The target is the thiamine biosynthesis protein ThiS from Sporomusaceae.

Target sequence: MKLTLNGKEEEFVDGATVAALIKARGLNGACIVVEYNHAILKQDEWETVVLKPHDMLEIVSFVGGG

Starting nanobody, numbered sequentially along the chain: QVQLVESGGGLVQAGGSLRLSCTASGRTDDLKIYAWFRQAPGKEREFLATVVPRHDYIYYMDSVKGRFTISRDKGKNTVYLQMDSLKPEDTAVYYCTAAEGWNLEDQYWGQGTQVTVSS

Folding the sequences together gives this model.
């Protein structure tokens, strides 16, 4: 399926959750902030939200170390 | 295009309080997220807390939750960090950061303000 991630069209496996997308992208950091279709998605919601075609995601990972 | 200036650091005794300020200037209308970091001598930079103004979303790391409080003054483009119950372990340079985009391409950092907590 195709969705928008940080302003770019990306393709992901059908039925994936937000949590699975974060893991597949190798995102790690002290804090990750997710905006899903114009709403903040808290971490305990990542595992339950199933991505749909044309969903819009904005993800920021704060990386503290140099 | 954006400058961040921290202020309010200094020397304080353990148990004391300080309020740090981070004032943004320049093209600030595009800033989507603010955060506070600190770096103690010999340690890696530590993320402390963040605020997303559009959603009134605030998140604190467990190390500072309950002692530190983020607030904002929209009219002054200023974010505050109120630090209470300070400990010698809180001694560090404190940095404000802000970003325009979610990819951190337009992330801005202040110069830092020193906080020293004596016993």
């Amino acid at each position: 399926m195709k969705l928008t991630l940080n302003g770019k069209e990306e393709e992901f496996v059908d039925g994936a959750t937000v949590a699975a997308l974060i893991k597949a992208r190798g995102l790690n950091g002290a804090c990750i902030v997710v905006e899903y279709n114009h709403a903040i998605l808290k971490q305990d919601e990542w595992e339950t939200v199933v991505l749909k075609p044309h969903d819009m995601l904005e993800i920021v990972s704060f990386v503290g170390g140099g | 295009q954006v400058q961040l200036v921290e202020s309010g650091g200094g020397l304080v005794q353990a148990g004391g309080s300080l309020r740090l300020s981070c004032t943004a200037s320049g093209r600030t209308d595009d800033l989507k997220i603010y955060a506070w970091f600190r770096q103690a001598p010999g340690k890696e930079r530590e993320f402390l807390a963040t605020v997303v103004p559009r959603h009134d979303y605030i998140y604190y790391m467990d190390s500072v939750k309950g002692r530190f409080t983020i607030s904002r003054d929209k009219g002054k483009n200023t974010v505050y960090l109120q630090m209470d119950s300070l400990k010698p372990e809180d001694t560090a340079v404190y940095y404000c950061t802000a970003a325009e985009g979610w990819n951190l391409e337009d992330q801005y950092w202040g110069q830092g303000t020193q906080v020293t907590v004596s016993s």

All structures and effects on binding described here are computed, and none is measured.

## Round 1: L104F

The L104F variant has a predicted affinity similar to that of the starting design, our first reference. L104, in the binder's CDR3 loop, rests against V60 on a target strand. Phenylalanine keeps that contact and also reaches the target's F62, in a neighboring loop. Such a greasy surface should suit an aromatic ring, yet the added contact brings no clear benefit, and leucine stays.

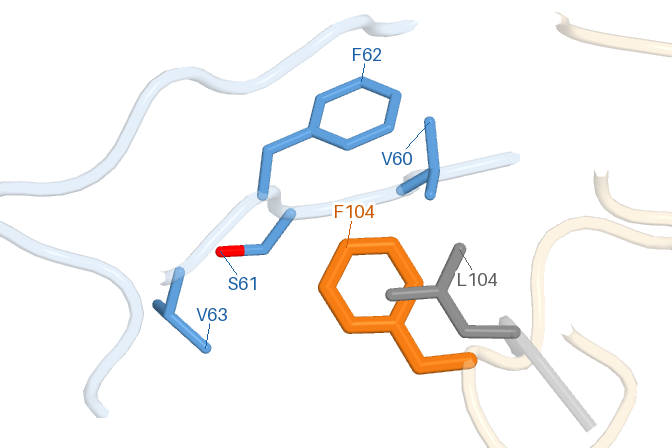
L104F near target V60, S61, F62 and V63, with the old side chain in gray, the new one in orange and target residues in blue. The close-ups each come from a single predicted structure, whose polar contacts are dashed; some don't hold up in repeat predictions, and the text doesn't count them.

## Round 2: A35S

With A35S, predicted binding is essentially unaffected. A35 in CDR1 is one of several binder residues gathered around the target's F62. Serine adds a hydroxyl, which has little to offer a nonpolar ring, and only grazes it. Meanwhile, binder L104 picks up F62 and binder M61 meets target C31, which may compensate. The mutation is not kept.

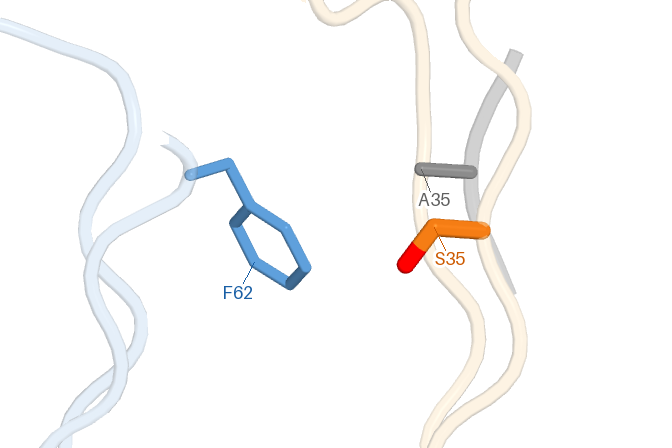
A35S beside target F62.

## Round 3: L104T

The binder receives L104T, and the computed outcome is no real change. The shorter, more polar threonine touches target V63 instead of V60, and the pose shifts. Binder F47 and T50 leave target F62, and binder Y59 leaves target C31. In exchange, binder A99 reaches F62, binder W102 meets target N6, and binder K32 forms a salt bridge with target E58. These trades seem to cancel, and the reference stands.

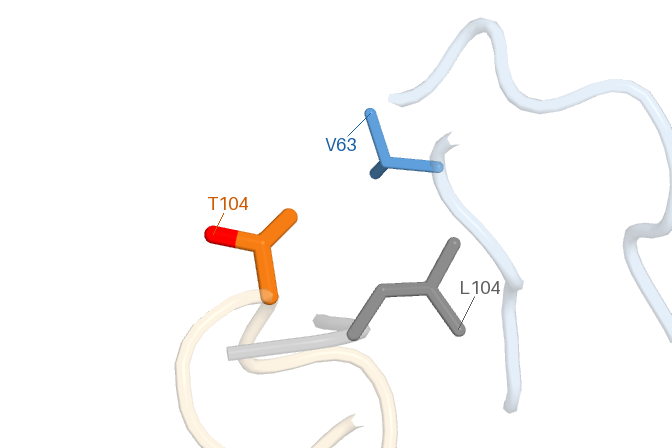
L104T near target V63, with the old binder laid onto the new pose.

## Round 4: Y57W

The Y57W variant's engagement with the target is predicted to fade. Y57, in CDR2, lies against I40 in a target loop. Tryptophan is also aromatic, but its double ring is bulkier and lacks the hydroxyl. The variant cannot be placed reliably on the target, so there are no new contacts to read. Aromatic character alone is apparently not enough, and tyrosine stays.

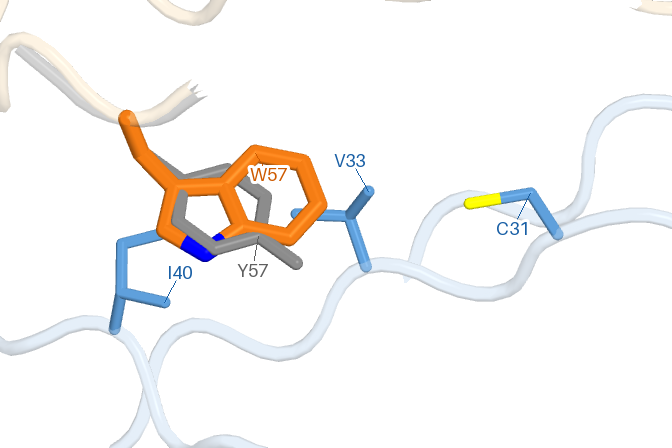
W57 of the Y57W variant, laid onto the earlier design's pose, near target C31, V33 and I40.

## Round 5: L104N

For L104N, predicted affinity is about level with the reference. Asparagine gives up leucine's contact with target V60 and hydrogen-bonds to the backbone of target S61, as does binder Q107. Exposed backbone on a strand is a natural partner for such amides. Binder V52 gains target I40 and binder A99 gains target F62, but the binder's F47, T50 and Y59 lose the same contacts as in round 3. Position 104 seems tolerant in this design, and leucine remains.

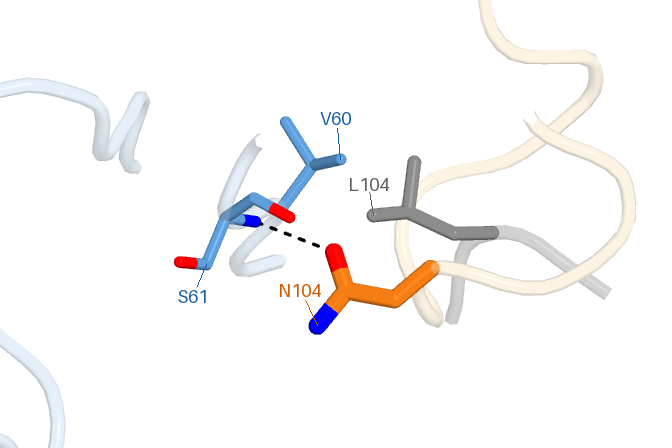
L104N beside target V60 and S61.

## Round 6: N103H

With N103H, modelled binding holds roughly steady. N103, in CDR3, hydrogen-bonds to the target's N6, whereas histidine simply leans against that residue. Binder A99 and Q107 now touch target F62, and binder L104 touches target S61, while the binder's F47, T50 and Y59 again let go. The hydrogen bond appears replaceable, but the reference is unchanged.

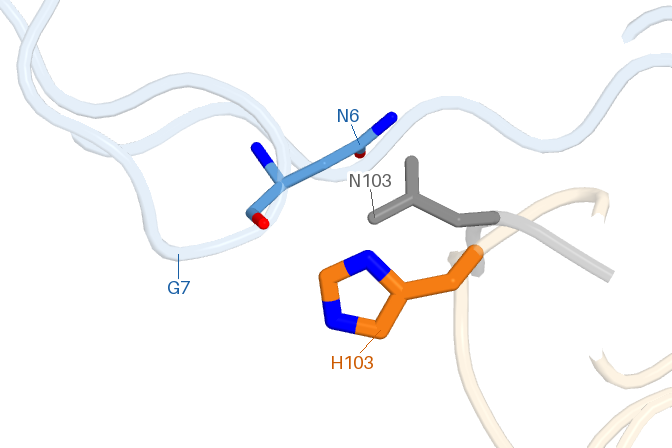
N103H near target N6 and G7.

## Round 7: N103R

The mutation N103R is made, and the predicted result is little change in binding. The long, charged arginine loses the hydrogen bond to target N6 and finds no lasting partner. Binder W102 picks up N6 while losing target E35, and binder T50 loses target F62. Together with round 6, this suggests that position 103 contributes little. Asparagine is retained.

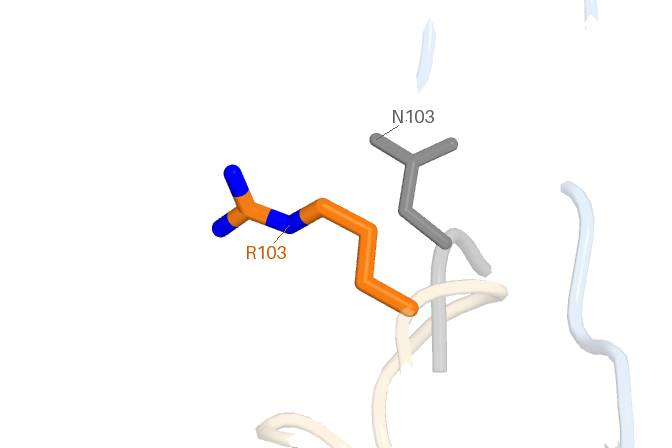
N103R, with the old binder laid onto the new pose and no target residue close enough to draw.

## Round 8: W102V

The W102V variant's hold on the target is expected to weaken. W102, in CDR3, spreads across the target's strands, touching V33, E35, E58, I59 and V60. Its broad ring can cover both hydrophobic side chains and the carbon stems of glutamates. Valine is far too small to do the same, and the variant has no dependable docked position. Tryptophan looks like an anchor and stays.

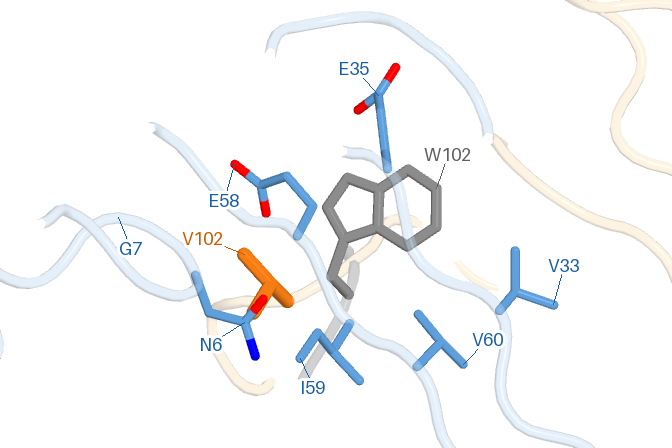
V102 of the W102V variant, laid onto the earlier design's pose, with target residues including V33, E35, E58, I59 and V60.

## Round 9: Y57L

Y57L gives lower predicted affinity than the reference. Leucine might seem a good partner for the target's I40, since both are hydrophobic, but it lacks tyrosine's flat face, reach and polar tip. The variant's placement is uncertain. With tryptophan also falling short, the site seems to need more than a greasy side chain, and Y57 is kept.

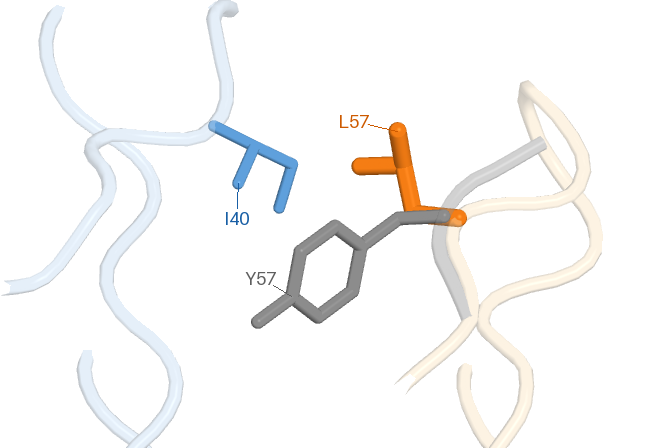
L57 of the Y57L variant, laid onto the earlier design's pose, beside target I40.

## Round 10: H55Y

Under H55Y, predicted binding is much the same. H55, in CDR2, hydrogen-bonds to target E35 and lies against E35 and I40. Tyrosine preserves all of this and adds contact with target H38, including a hydrogen bond to its backbone, while binder Y59 loses target C31. Either ring seems adequate, perhaps because both can donate a hydrogen bond to glutamate. Histidine stays.

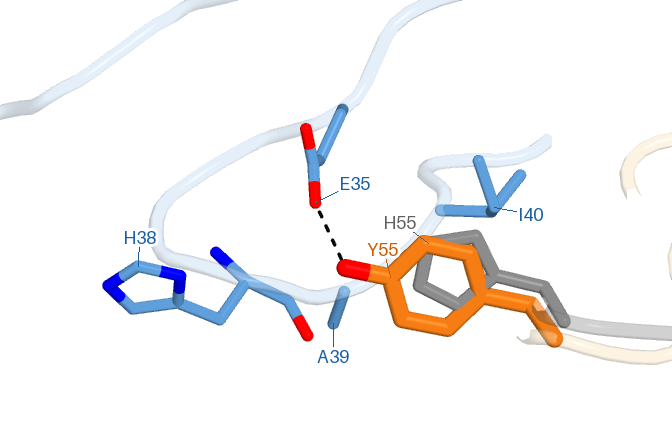
H55Y among target E35, H38, A39 and I40.

## Round 11: Y57R

The binder receives Y57R, and the computed outcome is a decline. Arginine replaces the ring resting on target I40 with a flexible chain and a positive charge. No trustworthy pose emerges. The nearby target K42 might repel that charge, but this cannot explain the losses with uncharged replacements, so losing tyrosine's particular fit is the simpler inference. The reference stands.

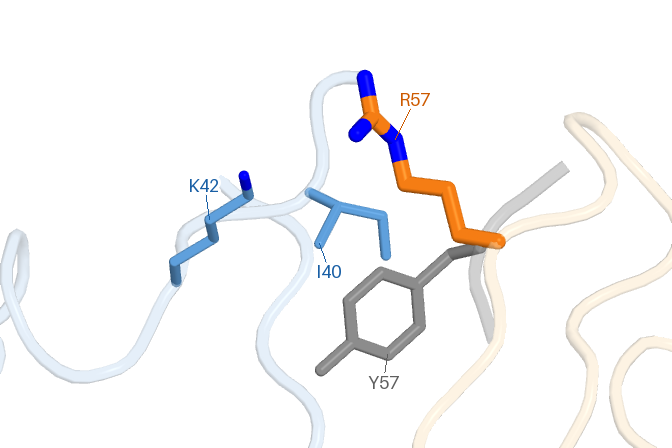
R57 of the Y57R variant, laid onto the earlier design's pose, near target I40 and K42.

## Round 12: Y57M

The Y57M variant is predicted to engage the target less well. Methionine is uncharged and pliable, and can often mold itself to a hydrophobic neighbor such as target I40. Here, though, the complex is again poorly defined. Flexibility does not appear to substitute for tyrosine's rigid ring, so the mutation is dropped.

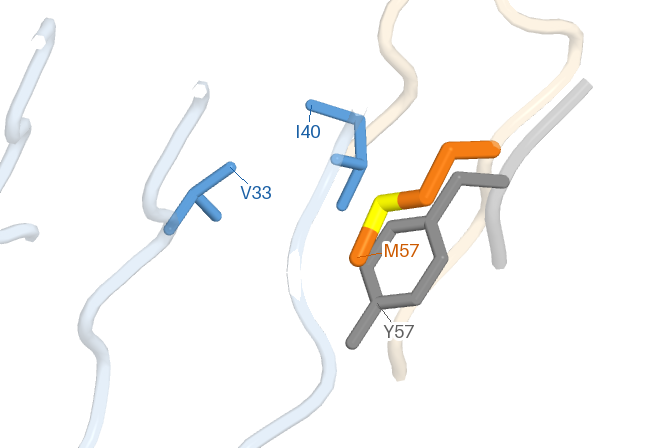
Y57M near target V33 and I40.

## Round 13: R54K

For R54K, predicted affinity is higher than the reference's. R54, in CDR2, forms a salt bridge with target E35, and lysine preserves it with a more compact charged tip. Binder H55 gains target A39 and binder L104 gains target F62, while binder F37 loses F62. Since both residues supply the charge, the benefit may come from how the neighbors settle. The R54K design becomes the reference.

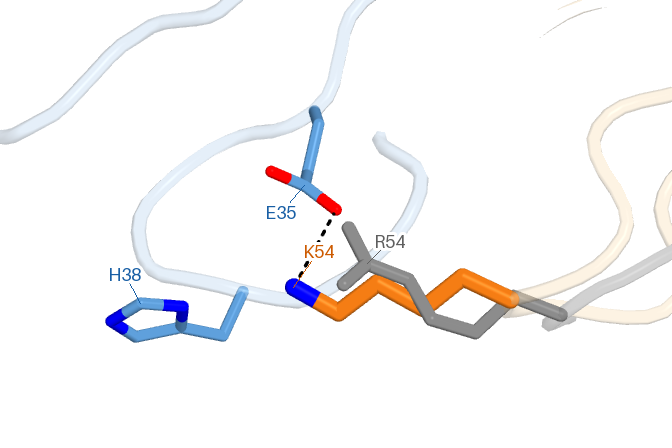
R54K near target E35 and H38.

## Round 14: Q107A

With Q107A, predicted binding improves. Neither glutamine nor alanine at this CDR3 position makes a persistent target contact, so the effect is presumably indirect. Binder F37 regains target F62, binder Y57 reaches target K42, and binder Y59 hydrogen-bonds to the backbone of target A30. Binder F47 and Y59 lose target C31, and binder M61 loses A30. Trimming the side chain may let the binder seat differently. The reference now carries R54K+Q107A.

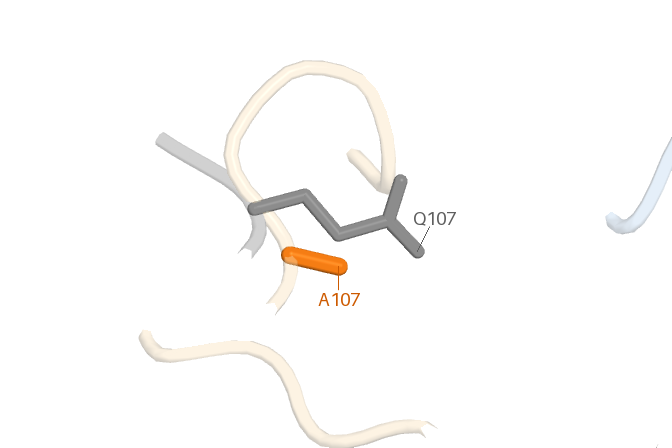
Q107A, with no target residue close enough to draw.

## Round 15: I33V

The mutation I33V is made, and the predicted result is a steep decline. In the reference, I33 in CDR1 touches both V60 and F62 of the target. Valine, just one carbon smaller, keeps F62 but no longer reaches V60. Isoleucine probably fills the space between these hydrophobic residues, where even a small gap can be costly. It is retained.

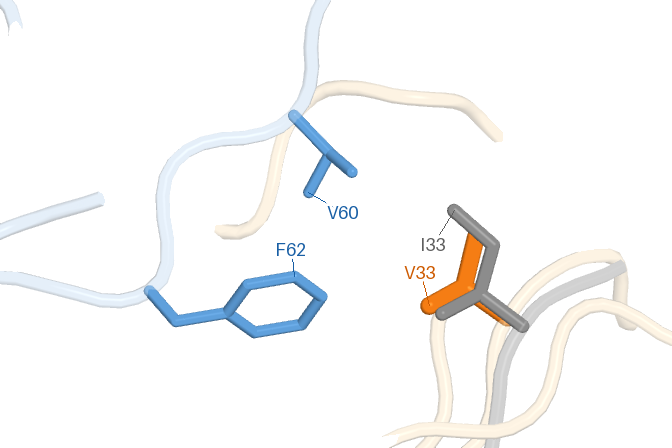
I33V beside target V60 and F62.

## Round 16: Y34L

The Y34L variant's engagement with the target is expected to strengthen. This CDR1 position has no stable target contact with either side chain, and the contacts do not explain the gain. It lies between binder I33 and A35, which both meet target F62, so an effect on their positioning is conceivable. The reference becomes R54K+Q107A+Y34L.

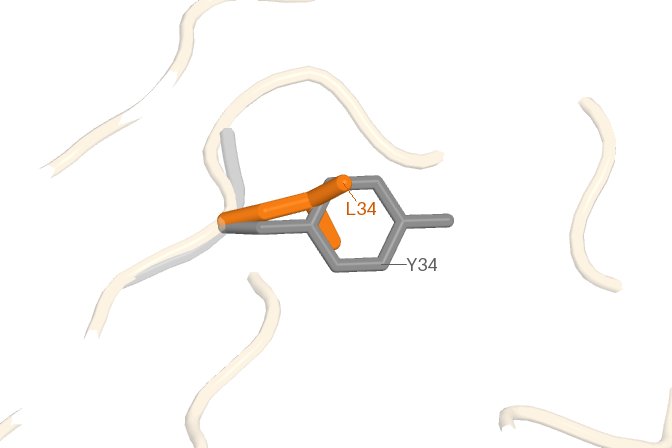
Y34L, with no target residue close enough to draw.

## Round 17: L104F

On this reference, L104F gives much lower predicted affinity. Leucine now touches both V60 and F62 of the target, and phenylalanine touches the same pair, so the contacts alone do not account for the drop. The ring was tolerated in round 1, when leucine did not yet reach F62; there may now be less room for it. A neutral result need not transfer between backgrounds. Leucine stays.

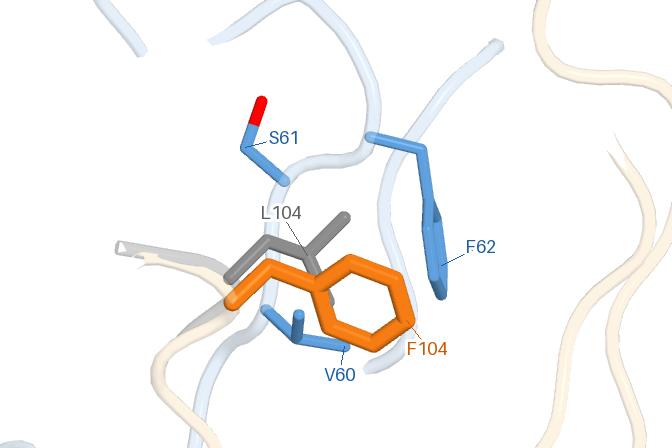
L104F near target V60, S61 and F62.

## Round 18: Y57K

With Y57K, predicted binding suffers badly. Binder Y57 now lies against target V33, I40 and K42. Lysine offers no broad face to that surface and would bring a positive charge toward K42, and the variant cannot be docked with confidence. As with the earlier replacements, the loss of tyrosine's shape is the likely common cause. The mutation is discarded.

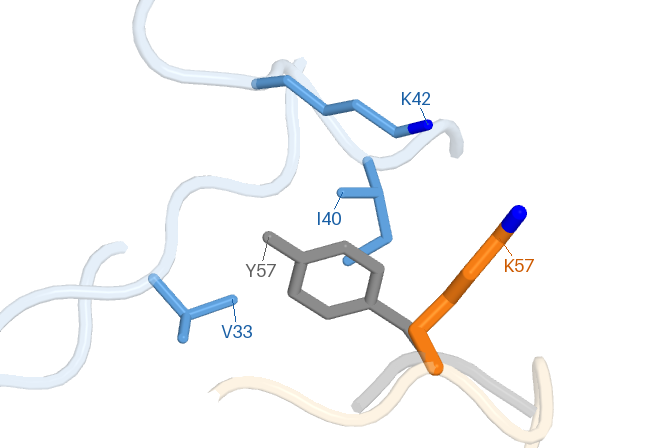
K57 of the Y57K variant, laid onto the earlier design's pose, near target V33, I40 and K42.

## Round 19: Y57T

The binder receives Y57T, and the computed outcome is a large decline. Threonine keeps a hydroxyl, but on a side chain probably too short to span target V33, I40 and K42. Again no reliable pose is found. A hydroxyl without the ring seems insufficient, and tyrosine stays.

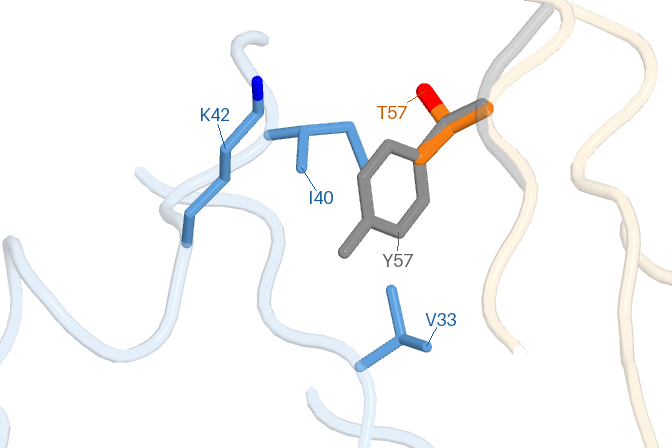
T57 of the Y57T variant, laid onto the earlier design's pose, near target V33, I40 and K42.

## The resulting design

The best design carries Y34L+R54K+Q107A. It is predicted to bind far better than the start, although its modelled interface is only moderately confident.

Final sequence: QVQLVESGGGLVQAGGSLRLSCTASGRTDDLKILAWFRQAPGKEREFLATVVPKHDYIYYMDSVKGRFTISRDKGKNTVYLQMDSLKPEDTAVYYCTAAEGWNLEDAYWGQGTQVTVSS

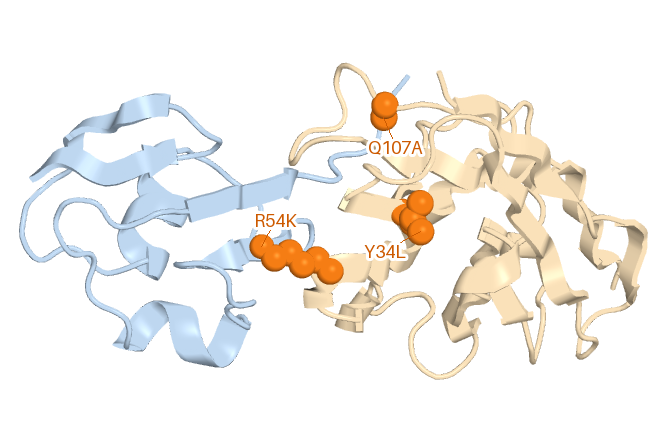
The whole final complex, with the target in pale blue, the binder in pale orange and the side chains of Y34L+R54K+Q107A as orange spheres.

## What this target wants from a binder

The predictions favor a close hydrophobic fit around the target's F62, supplied by binder I33, A35, F37, F47, T50 and L104. I33 and L104 also reach target V60, and in the improved designs, shrinking the first to valine or enlarging the second to phenylalanine is costly.

They also favor two aromatic anchors on the binder. W102 covers the target's strands, where valine is a poor substitute. Y57 lies over target V33, I40 and K42, and every replacement tried, whether larger, aliphatic, charged or small and polar, lowers predicted affinity.

At target E35, the preferred partners are a positive charge at binder position 54, with lysine ahead of arginine, and a hydrogen-bonding ring at 55, either histidine or tyrosine. Binder Y59 and M61 complete the interface at target A30 and C31, while binder position 103 appears permissive.

Finally, the predictions favor leucine at binder position 34 and alanine at 107, although neither has a steady target contact. Avoid disturbing the anchors, and avoid assuming that extra contacts mean tighter binding: L104F in the starting design and H55Y both add some without a predicted gain.